User: Covering a protein surface that mixes greasy and polar side chains means burying the greasy ones without leaving polar groups short of partners. How can an antibody Fv manage that on a bacterial protein containing a type II secretion system GspG C-terminal domain?

Target: MKMKQLALALLLISSLTACKAAEDAQKTIEEGAKLTTGQIDRAKVLSDLTQITGALATYRMQNEKYPDSLKDLNLSLNYPQDLEYDAKTGNVRSKTFPDL

Starting Fv: VH: QVQLTESGPGLVAPSQSLSITCTVSGFSLTKYFVHWVRQPPGKGLEWLVVIAYNGKAAYNSALKSRLSISKDNSKSQVFLKMNSLQTDDTAMYYCARDLTMSYWGQGTTLTVSS VL: DIELTQSPATLSVTPGDSVSLSCRASQSFIFLLHWYQQKSHESPRLLIKYAYIPESGIPSRFSGSGSGTDFTLSINSVETEDFGMYFCQQNVGLEVTFGGGTKLEIK

Structure prediction before any mutation:
Amino acid sequence: MKMKQLALALLLISSLTACKAAEDAQKTIEEGAKLTTGQIDRAKVLSDLTQITGALATYRMQNEKYPDSLKDLNLSLNYPQDLEYDAKTGNVRSKTFPDL
Amino acid sequence: QVQLTESGPGLVAPSQSLSITCTVSGFSLTKYFVHWVRQPPGKGLEWLVVIAYNGKAAYNSALKSRLSISKDNSKSQVFLKMNSLQTDDTAMYYCARDLTMSYWGQGTTLTVSS
Amino acid sequence: DIELTQSPATLSVTPGDSVSLSCRASQSFIFLLHWYQQKSHESPRLLIKYAYIPESGIPSRFSGSGSGTDFTLSINSVETEDFGMYFCQQNVGLEVTFGGGTKLEIK
Repeated sequence: MKMKQLALALLLISSLTACKAAEDAQKTIEEGAKLTTGQIDRAKVLSDLTQITGALATYRMQNEKYPDSLKDLNLSLNYPQDLEYDAKTGNVRSKTFPDL
Repeated sequence: QVQLTESGPGLVAPSQSLSITCTVSGFSLTKYFVHWVRQPPGKGLEWLVVIAYNGKAAYNSALKSRLSISKDNSKSQVFLKMNSLQTDDTAMYYCARDLTMSYWGQGTTLTVSS
Repeated sequence: DIELTQSPATLSVTPGDSVSLSCRASQSFIFLLHWYQQKSHESPRLLIKYAYIPESGIPSRFSGSGSGTDFTLSINSVETEDFGMYFCQQNVGLEVTFGGGTKLEIK
């Protein structure tokens, strides 16, 4: 399954919720995700980093500079808080997996 | 189905200008980069230029005084112009889509000969 | 700009051999290194993007690795359809560059 298809499926699930029962189901899914994200997944970090570096290169080609913030890229990331970004160099690294 | 098709004059005299067109289908030029890349006979690939979604371009610095790129989003066409042609500009000229160049045209041959 | 040096220039192998193709960059970077195959009289074909990720439809015998200045394309058990030219490409800088290529040929 492509990453884009997985992200779309997650967005569709969240967009279906408007009532209490749907909110309770979403909370149950999020609690299960917390149990798994107590351990940051290296493959998902690699996916975030490749998505970001591609988007940074795109942004730089369009603007001849890197964005001031990763938020300017409008990406749906697995672990955005695990990332360190230097806007002057365009470097991005994972705090958990700095060898990446 | 994503397609890119190059078209150009085939044979051009030295000192003249090249104008070649990349016609695209299956995607919008408002959402994807298009690159021009050339390959002299029996040699490697040389990147020339890219045009971004918003019309901004980045050029190979060794060639940028002779290159210009533009596009017409409504006609799905990207245009490359190269001035002051010399015989060593003889090559196959390709257009390619995306930052990762995941789609390529078949190429169009340019021969620069007197 | 960032220079990419590919080695060897030519690699002669028998089908079934496993091989590694090298791409060395003049400056350190990660991820923005891509691999292409070009068979005789064909356009280049993207094989591996972002150093590691196979393009859709690429056989599993192709894999990419490396970071910094040293990147590798590996082909496990070369098949007769794999012979041709292989190019690396970077888009870290404002200018895109390609390596000089490695010719994979039958021994």

Model: The structures and binding effects here are inferred by computation, not observed. H: and L: mark the antibody's heavy and light chains, target residues have no prefix, and numbering is sequential along each chain. The starting Fv, which has no reliably predicted position on the target, is the parent sequence until a design improves on it.

User: What do H:V50I and L:G93F do?

Model: The design comes out behind in the prediction. CDR-H2 gains a little bulk, and a flexible CDR-L3 glycine becomes aromatic, but neither side chain can be placed against the target with confidence.

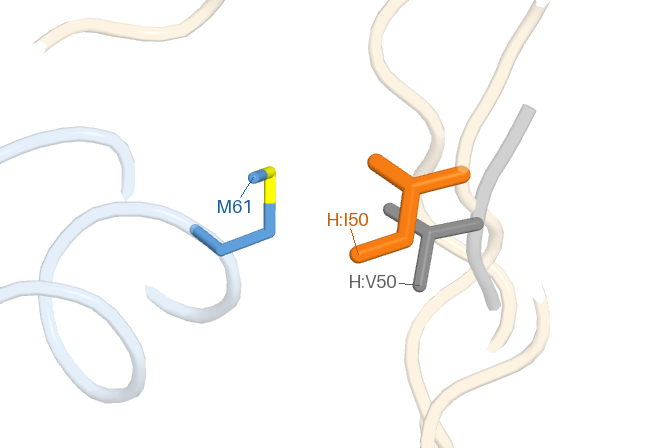
H:V50I is shown with target Met61, with the old side chain gray, the new one orange and target residues blue. Here and below, any dashes link polar atoms that lie close in one sampled model; some don't hold up in repeat predictions, and the text doesn't count them.

User: What about H:Y53D alone?

Model: It comes out about level, so the parent sequence stays. The aspartate, replacing a ring in CDR-H2, makes a modelled hydrogen bond to Gln62. A carboxylate suits an amide partner, but here that brings no clear advantage.

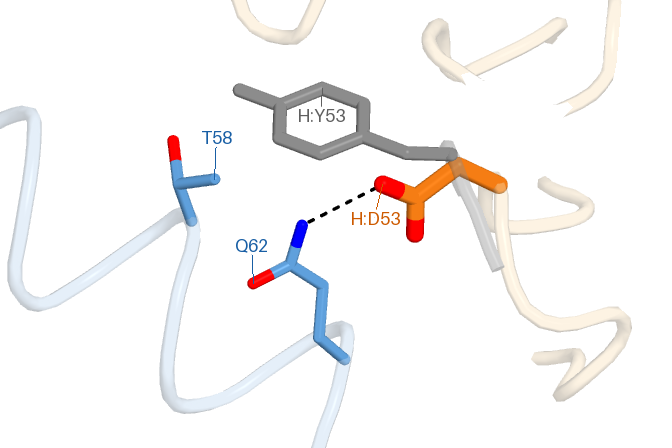
H:Y53D is shown with target Thr58 and Gln62.

User: And H:Y53D with L:Y50N?

Model: That pair falls behind in the prediction. Since H:Y53D alone is neutral, losing the CDR-L2 aromatic ring is the likely cost, although the docking is too uncertain to identify a lost contact.

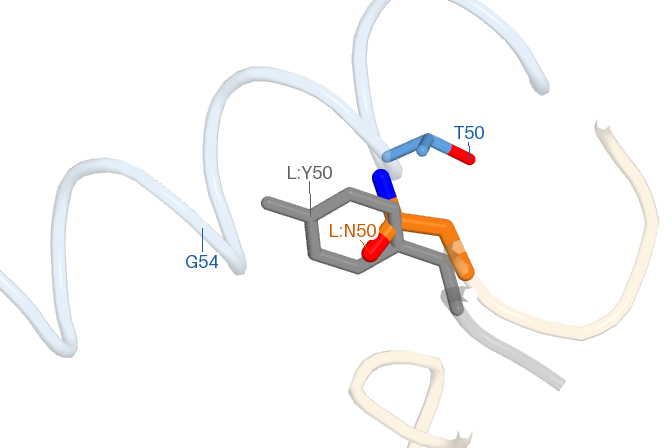
L:Y50N is shown with target Thr50 and Gly54.

User: How do H:K56R, H:A57D and L:V92R fare?

Model: They finish roughly even with the parent sequence and are not kept. CDR-H2 retains a positive charge and gains a negative one, and CDR-L3 gains an arginine, yet the Fv still has no settled position.

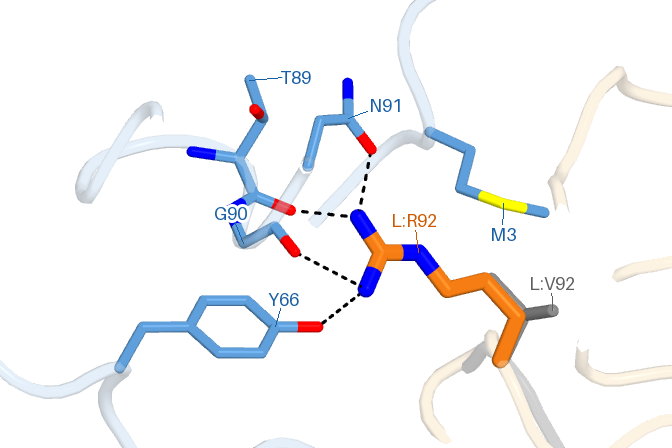
L:V92R is shown with target Tyr66, Thr89 and Asn91, the old binder overlaid on the new pose.

User: What happens with H:F33Y and H:L99K?

Model: The prediction puts them behind. They add a hydroxyl in CDR-H1 and a charge in CDR-H3. Both groups are costly to bury without partners, but no dependable structure shows whether that happens.

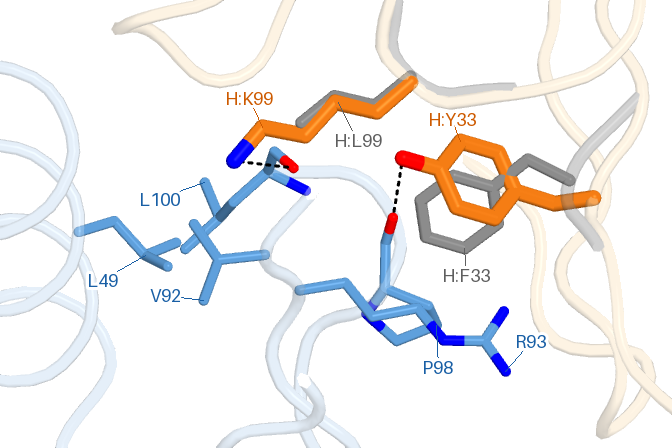
H:L99K and H:F33Y appear with target Leu49, Arg93 and Leu100, the old binder overlaid on the new pose.

User: And H:K56D, H:L99Y and L:I30V?

Model: This design also comes out behind. It reverses a CDR-H2 charge, puts a ring in CDR-H3 and trims a CDR-L1 side chain, and their effects cannot be separated.

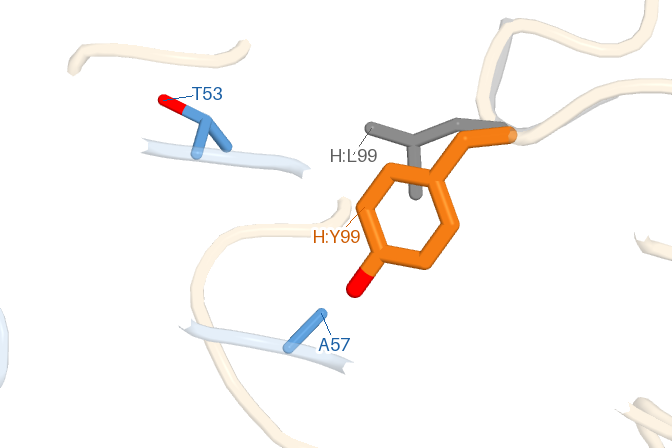
H:L99Y appears with target Thr53 and Ala57, the old binder overlaid on the new pose.

User: What of H:F33S with H:K56Q?

Model: They trail the parent sequence in the prediction. Serine gives up a broad hydrophobic surface and glutamine removes a charge. With the placement unresolved, either could be responsible.

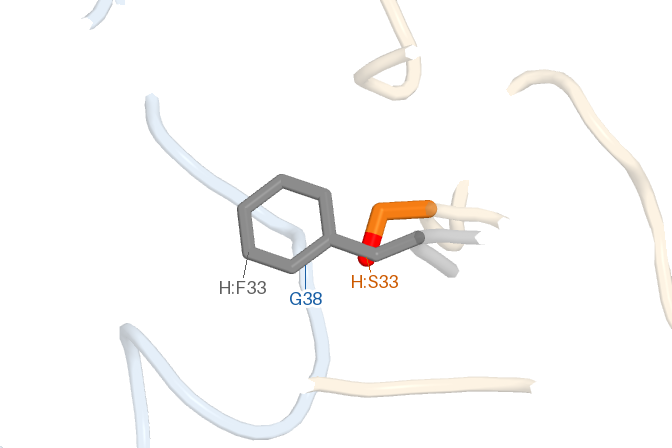
H:F33S appears with target Gly38, the old binder overlaid on the new pose.

User: How about L:I30W, L:G93N and L:L94Q?

Model: Together they come out behind. CDR-L1 receives a bulky indole and CDR-L3 two polar amides, with no trustworthy contacts to explain the result.

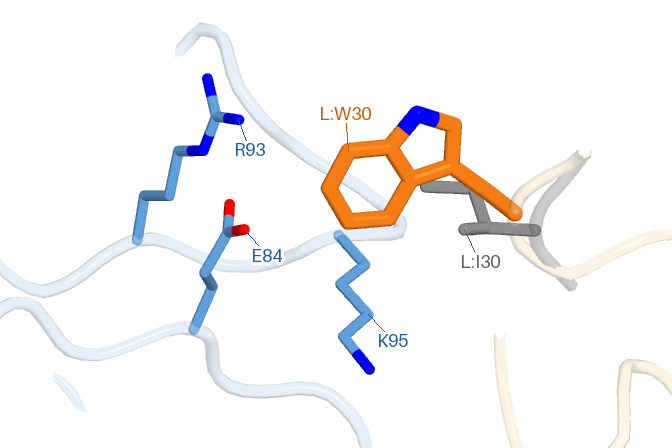
L:I30W appears with target Glu84, Arg93 and Lys95, the old binder overlaid on the new pose.

User: What do L:L94V and L:V96N give?

Model: The design lands behind in the prediction. Both substitutions reduce the hydrophobic surface of CDR-L3, but how that loop meets the target remains unclear.

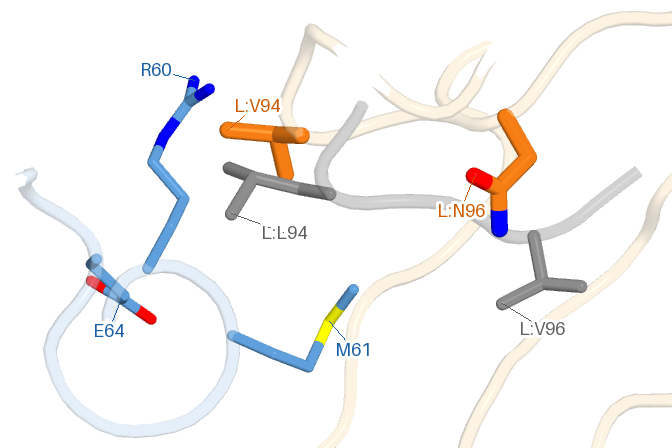
L:L94V and L:V96N are shown with target Arg60, Met61 and Glu64.

User: And L:V92S with L:L94R?

Model: These come out behind too. The same loop trades greasy side chains for a hydroxyl and a positive charge, again without a credible docking.

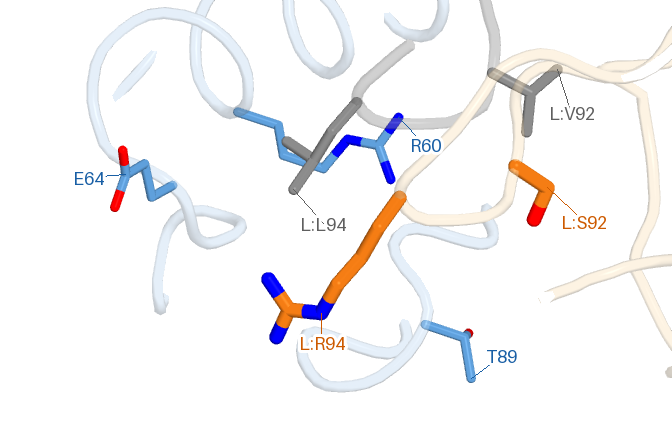
L:V92S and L:L94R are shown with target Arg60, Glu64 and Thr89.

User: What about H:F33S, H:V50L and L:F31L?

Model: The prediction is about unchanged, and the starting Fv remains the parent sequence. CDR-H1 and CDR-L1 each lose a ring while CDR-H2 gains bulk. The placement is still uncertain, so the tie says little about what those rings could do in a defined interface.

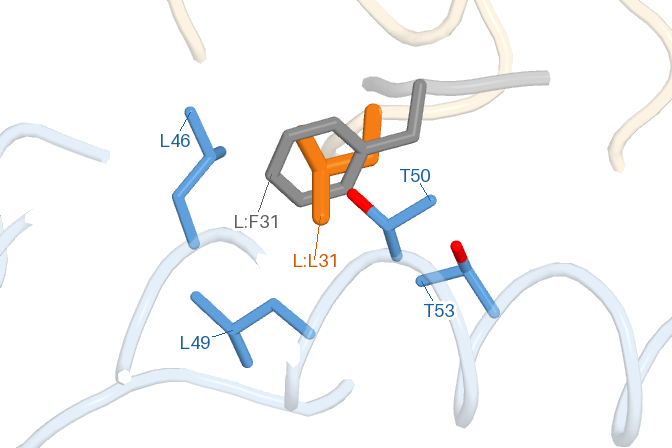
L:F31L is shown with target Leu46, Leu49, Thr50 and Thr53.

User: How do H:F33T and L:G93N compare?

Model: They come out behind, with no reliable contacts to interpret. Every design replacing L:Gly93 has lost ground, which may reflect a need for backbone flexibility, but each carries other substitutions too.

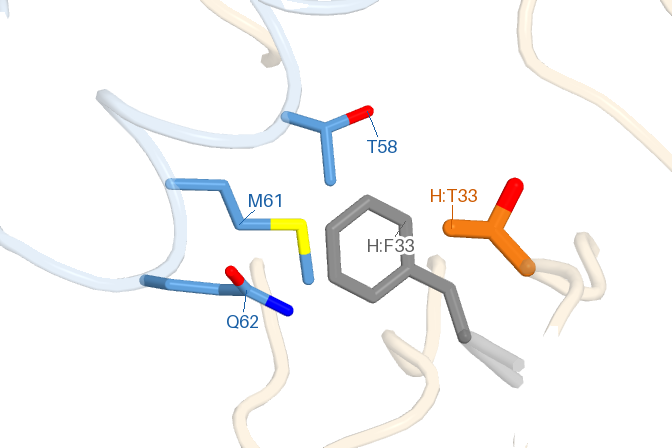
H:F33T is shown with target Thr58, Met61 and Gln62.

User: What does L:I30Q do by itself?

Model: It comes out far ahead in the prediction and becomes the parent sequence. The Fv now has a defined position on the target, yet L:Gln30 in CDR-L1 only grazes Thr53, so its contacts do not explain so large a gain. Perhaps a flexible amide tolerates a partly wet rim better than branched, greasy isoleucine. The designs with valine or tryptophan here fit that idea, although neither isolates the position.

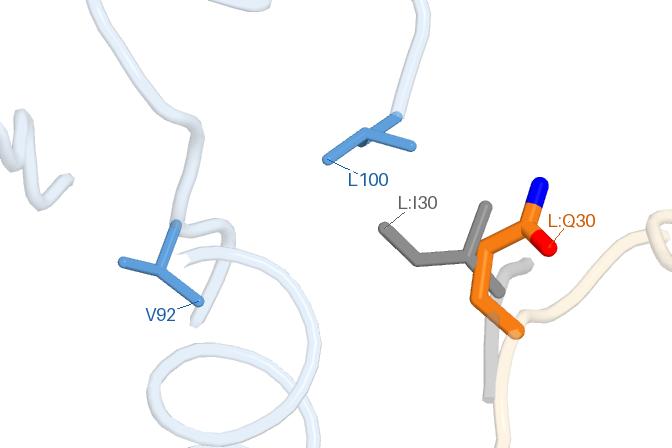
L:I30Q is shown with target Val92 and Leu100.

User: On that background, what about H:A58Y and L:L32A?

Model: The pair comes out ahead, and both are kept. In CDR-H2, H:Ala58 hardly reaches Met61, whereas tyrosine lies against Met61 and Glu64 and hydrogen bonds to the Met61 backbone. Its ring suits methionine's pliable, nonpolar side chain, while its hydroxyl supplies a polar partner.

In CDR-L1, L:Leu32 rests on Thr53 and Ala57, and alanine keeps only a light touch on Thr53. Elsewhere, L:Phe31 gains contact with Leu100, L:Tyr50 meets Thr53, and H:Lys56 forms a salt bridge with Glu64, while H:Ala52 loses its packing against Gln62. The smaller residue may let nearby rings settle closer, but neither substitution can take the credit alone.

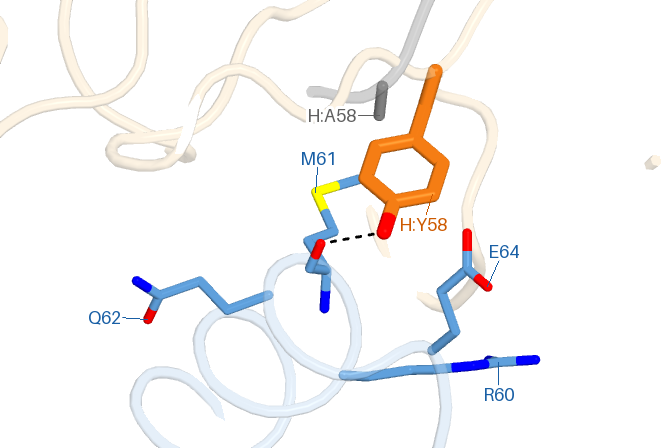
H:A58Y is shown with target Arg60, Met61, Gln62 and Glu64.

User: What follows from H:K56N, L:I53V and L:V96H?

Model: The prediction places this design ahead, making it the parent sequence. H:Lys56 gives up its packing and salt bridge with Glu64, and the shorter asparagine instead hydrogen bonds to the backbone of Met61 and Gln62. The backbone of H:Tyr53 also gains a hydrogen bond to Gln62. Exposed salt bridges often contribute little, so close, neutral bonds may be the better trade.

In CDR-L2, L:Val53 sits against Thr50 as isoleucine does. In CDR-L3, L:His96 brushes Met61, where valine has no lasting contact. The asparagine changes the contacts most, but its effect is not isolated.

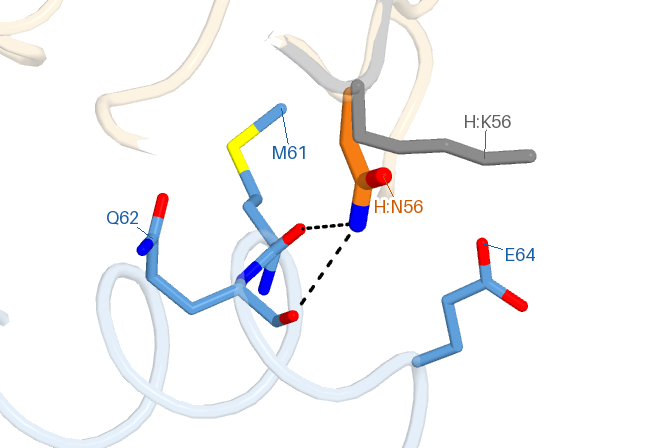
H:K56N appears with target Met61, Gln62 and Glu64, the old binder overlaid on the new pose.

User: And H:A52T with H:Y53S?

Model: They come out ahead in the prediction and are carried forward. In CDR-H2, H:Ala52 only skims Met61 and Gln62, while the larger threonine fits against Met61. H:Tyr53 covers Thr58 and Gln62 and bonds to Gln62 through its own backbone; serine drops that packing but makes a hydrogen bond to Gln62. H:Asn54 now presses against Gln62 as well, while H:Leu99 loses its contact with Met61.

Removing the ring may let the loop fit more closely around Gln62. However, aspartate at H:53 also bonds to Gln62 without improving the starting Fv, so the benefit may depend on the threonine or the earlier substitutions.

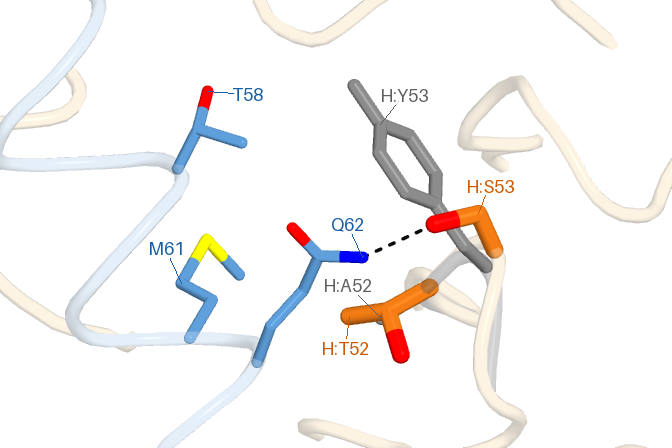
H:Y53S and H:A52T are shown with target Thr58, Met61 and Gln62.

User: Which design is best overall?

Model: The one carrying H:A52T, H:Y53S, H:K56N, H:A58Y, L:I30Q, L:L32A, L:I53V and L:V96H comes out far ahead of the start in the prediction, with a confidently modelled interface.

Its sequence is: VH: QVQLTESGPGLVAPSQSLSITCTVSGFSLTKYFVHWVRQPPGKGLEWLVVITSNGNAYYNSALKSRLSISKDNSKSQVFLKMNSLQTDDTAMYYCARDLTMSYWGQGTTLTVSS VL: DIELTQSPATLSVTPGDSVSLSCRASQSFQFALHWYQQKSHESPRLLIKYAYVPESGIPSRFSGSGSGTDFTLSINSVETEDFGMYFCQQNVGLEHTFGGGTKLEIK

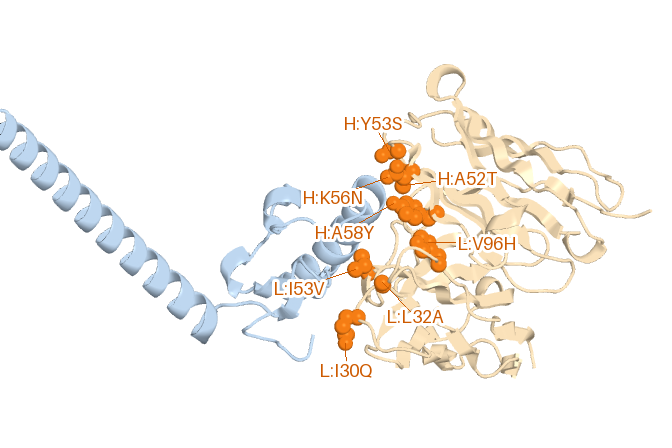
The whole final complex is shown with the target pale blue, the binder pale orange and side chains that differ from the start as orange spheres.

User: So what does this target want from a binder?

Model: The predictions favor aromatic and aliphatic cover along its helix. L:Phe31 lies against Leu46, Leu49, Thr50 and Thr53, plus the loop residue Leu100. L:Tyr50 covers Thr50, Thr53 and Gly54, with L:Tyr52 on Leu46 and L:Val53 on Thr50. Farther along, H:Leu99 meets Ala57, L:Leu94 meets Arg60, and H:Phe33 spans Thr58, Met61 and Gln62.

At the helix end, they favor neutral hydrogen bonding groups from CDR-H2. H:Ser53 bonds to Gln62, while H:Asn54, H:Asn56 and H:Tyr58 between them engage the backbone of Met61 and Gln62. H:Thr52 and H:Tyr58 also nestle against Met61. Glutamine at L:30 is the only substitution shown to help on its own, despite its slight contact.

The predictions argue against returning to isoleucine at L:30 and probably against losing the ring at L:50. Designs replacing H:Leu99, L:Gly93 or L:Leu94 also fall behind, but those are weaker warnings, since they combine substitutions in an Fv with no settled position.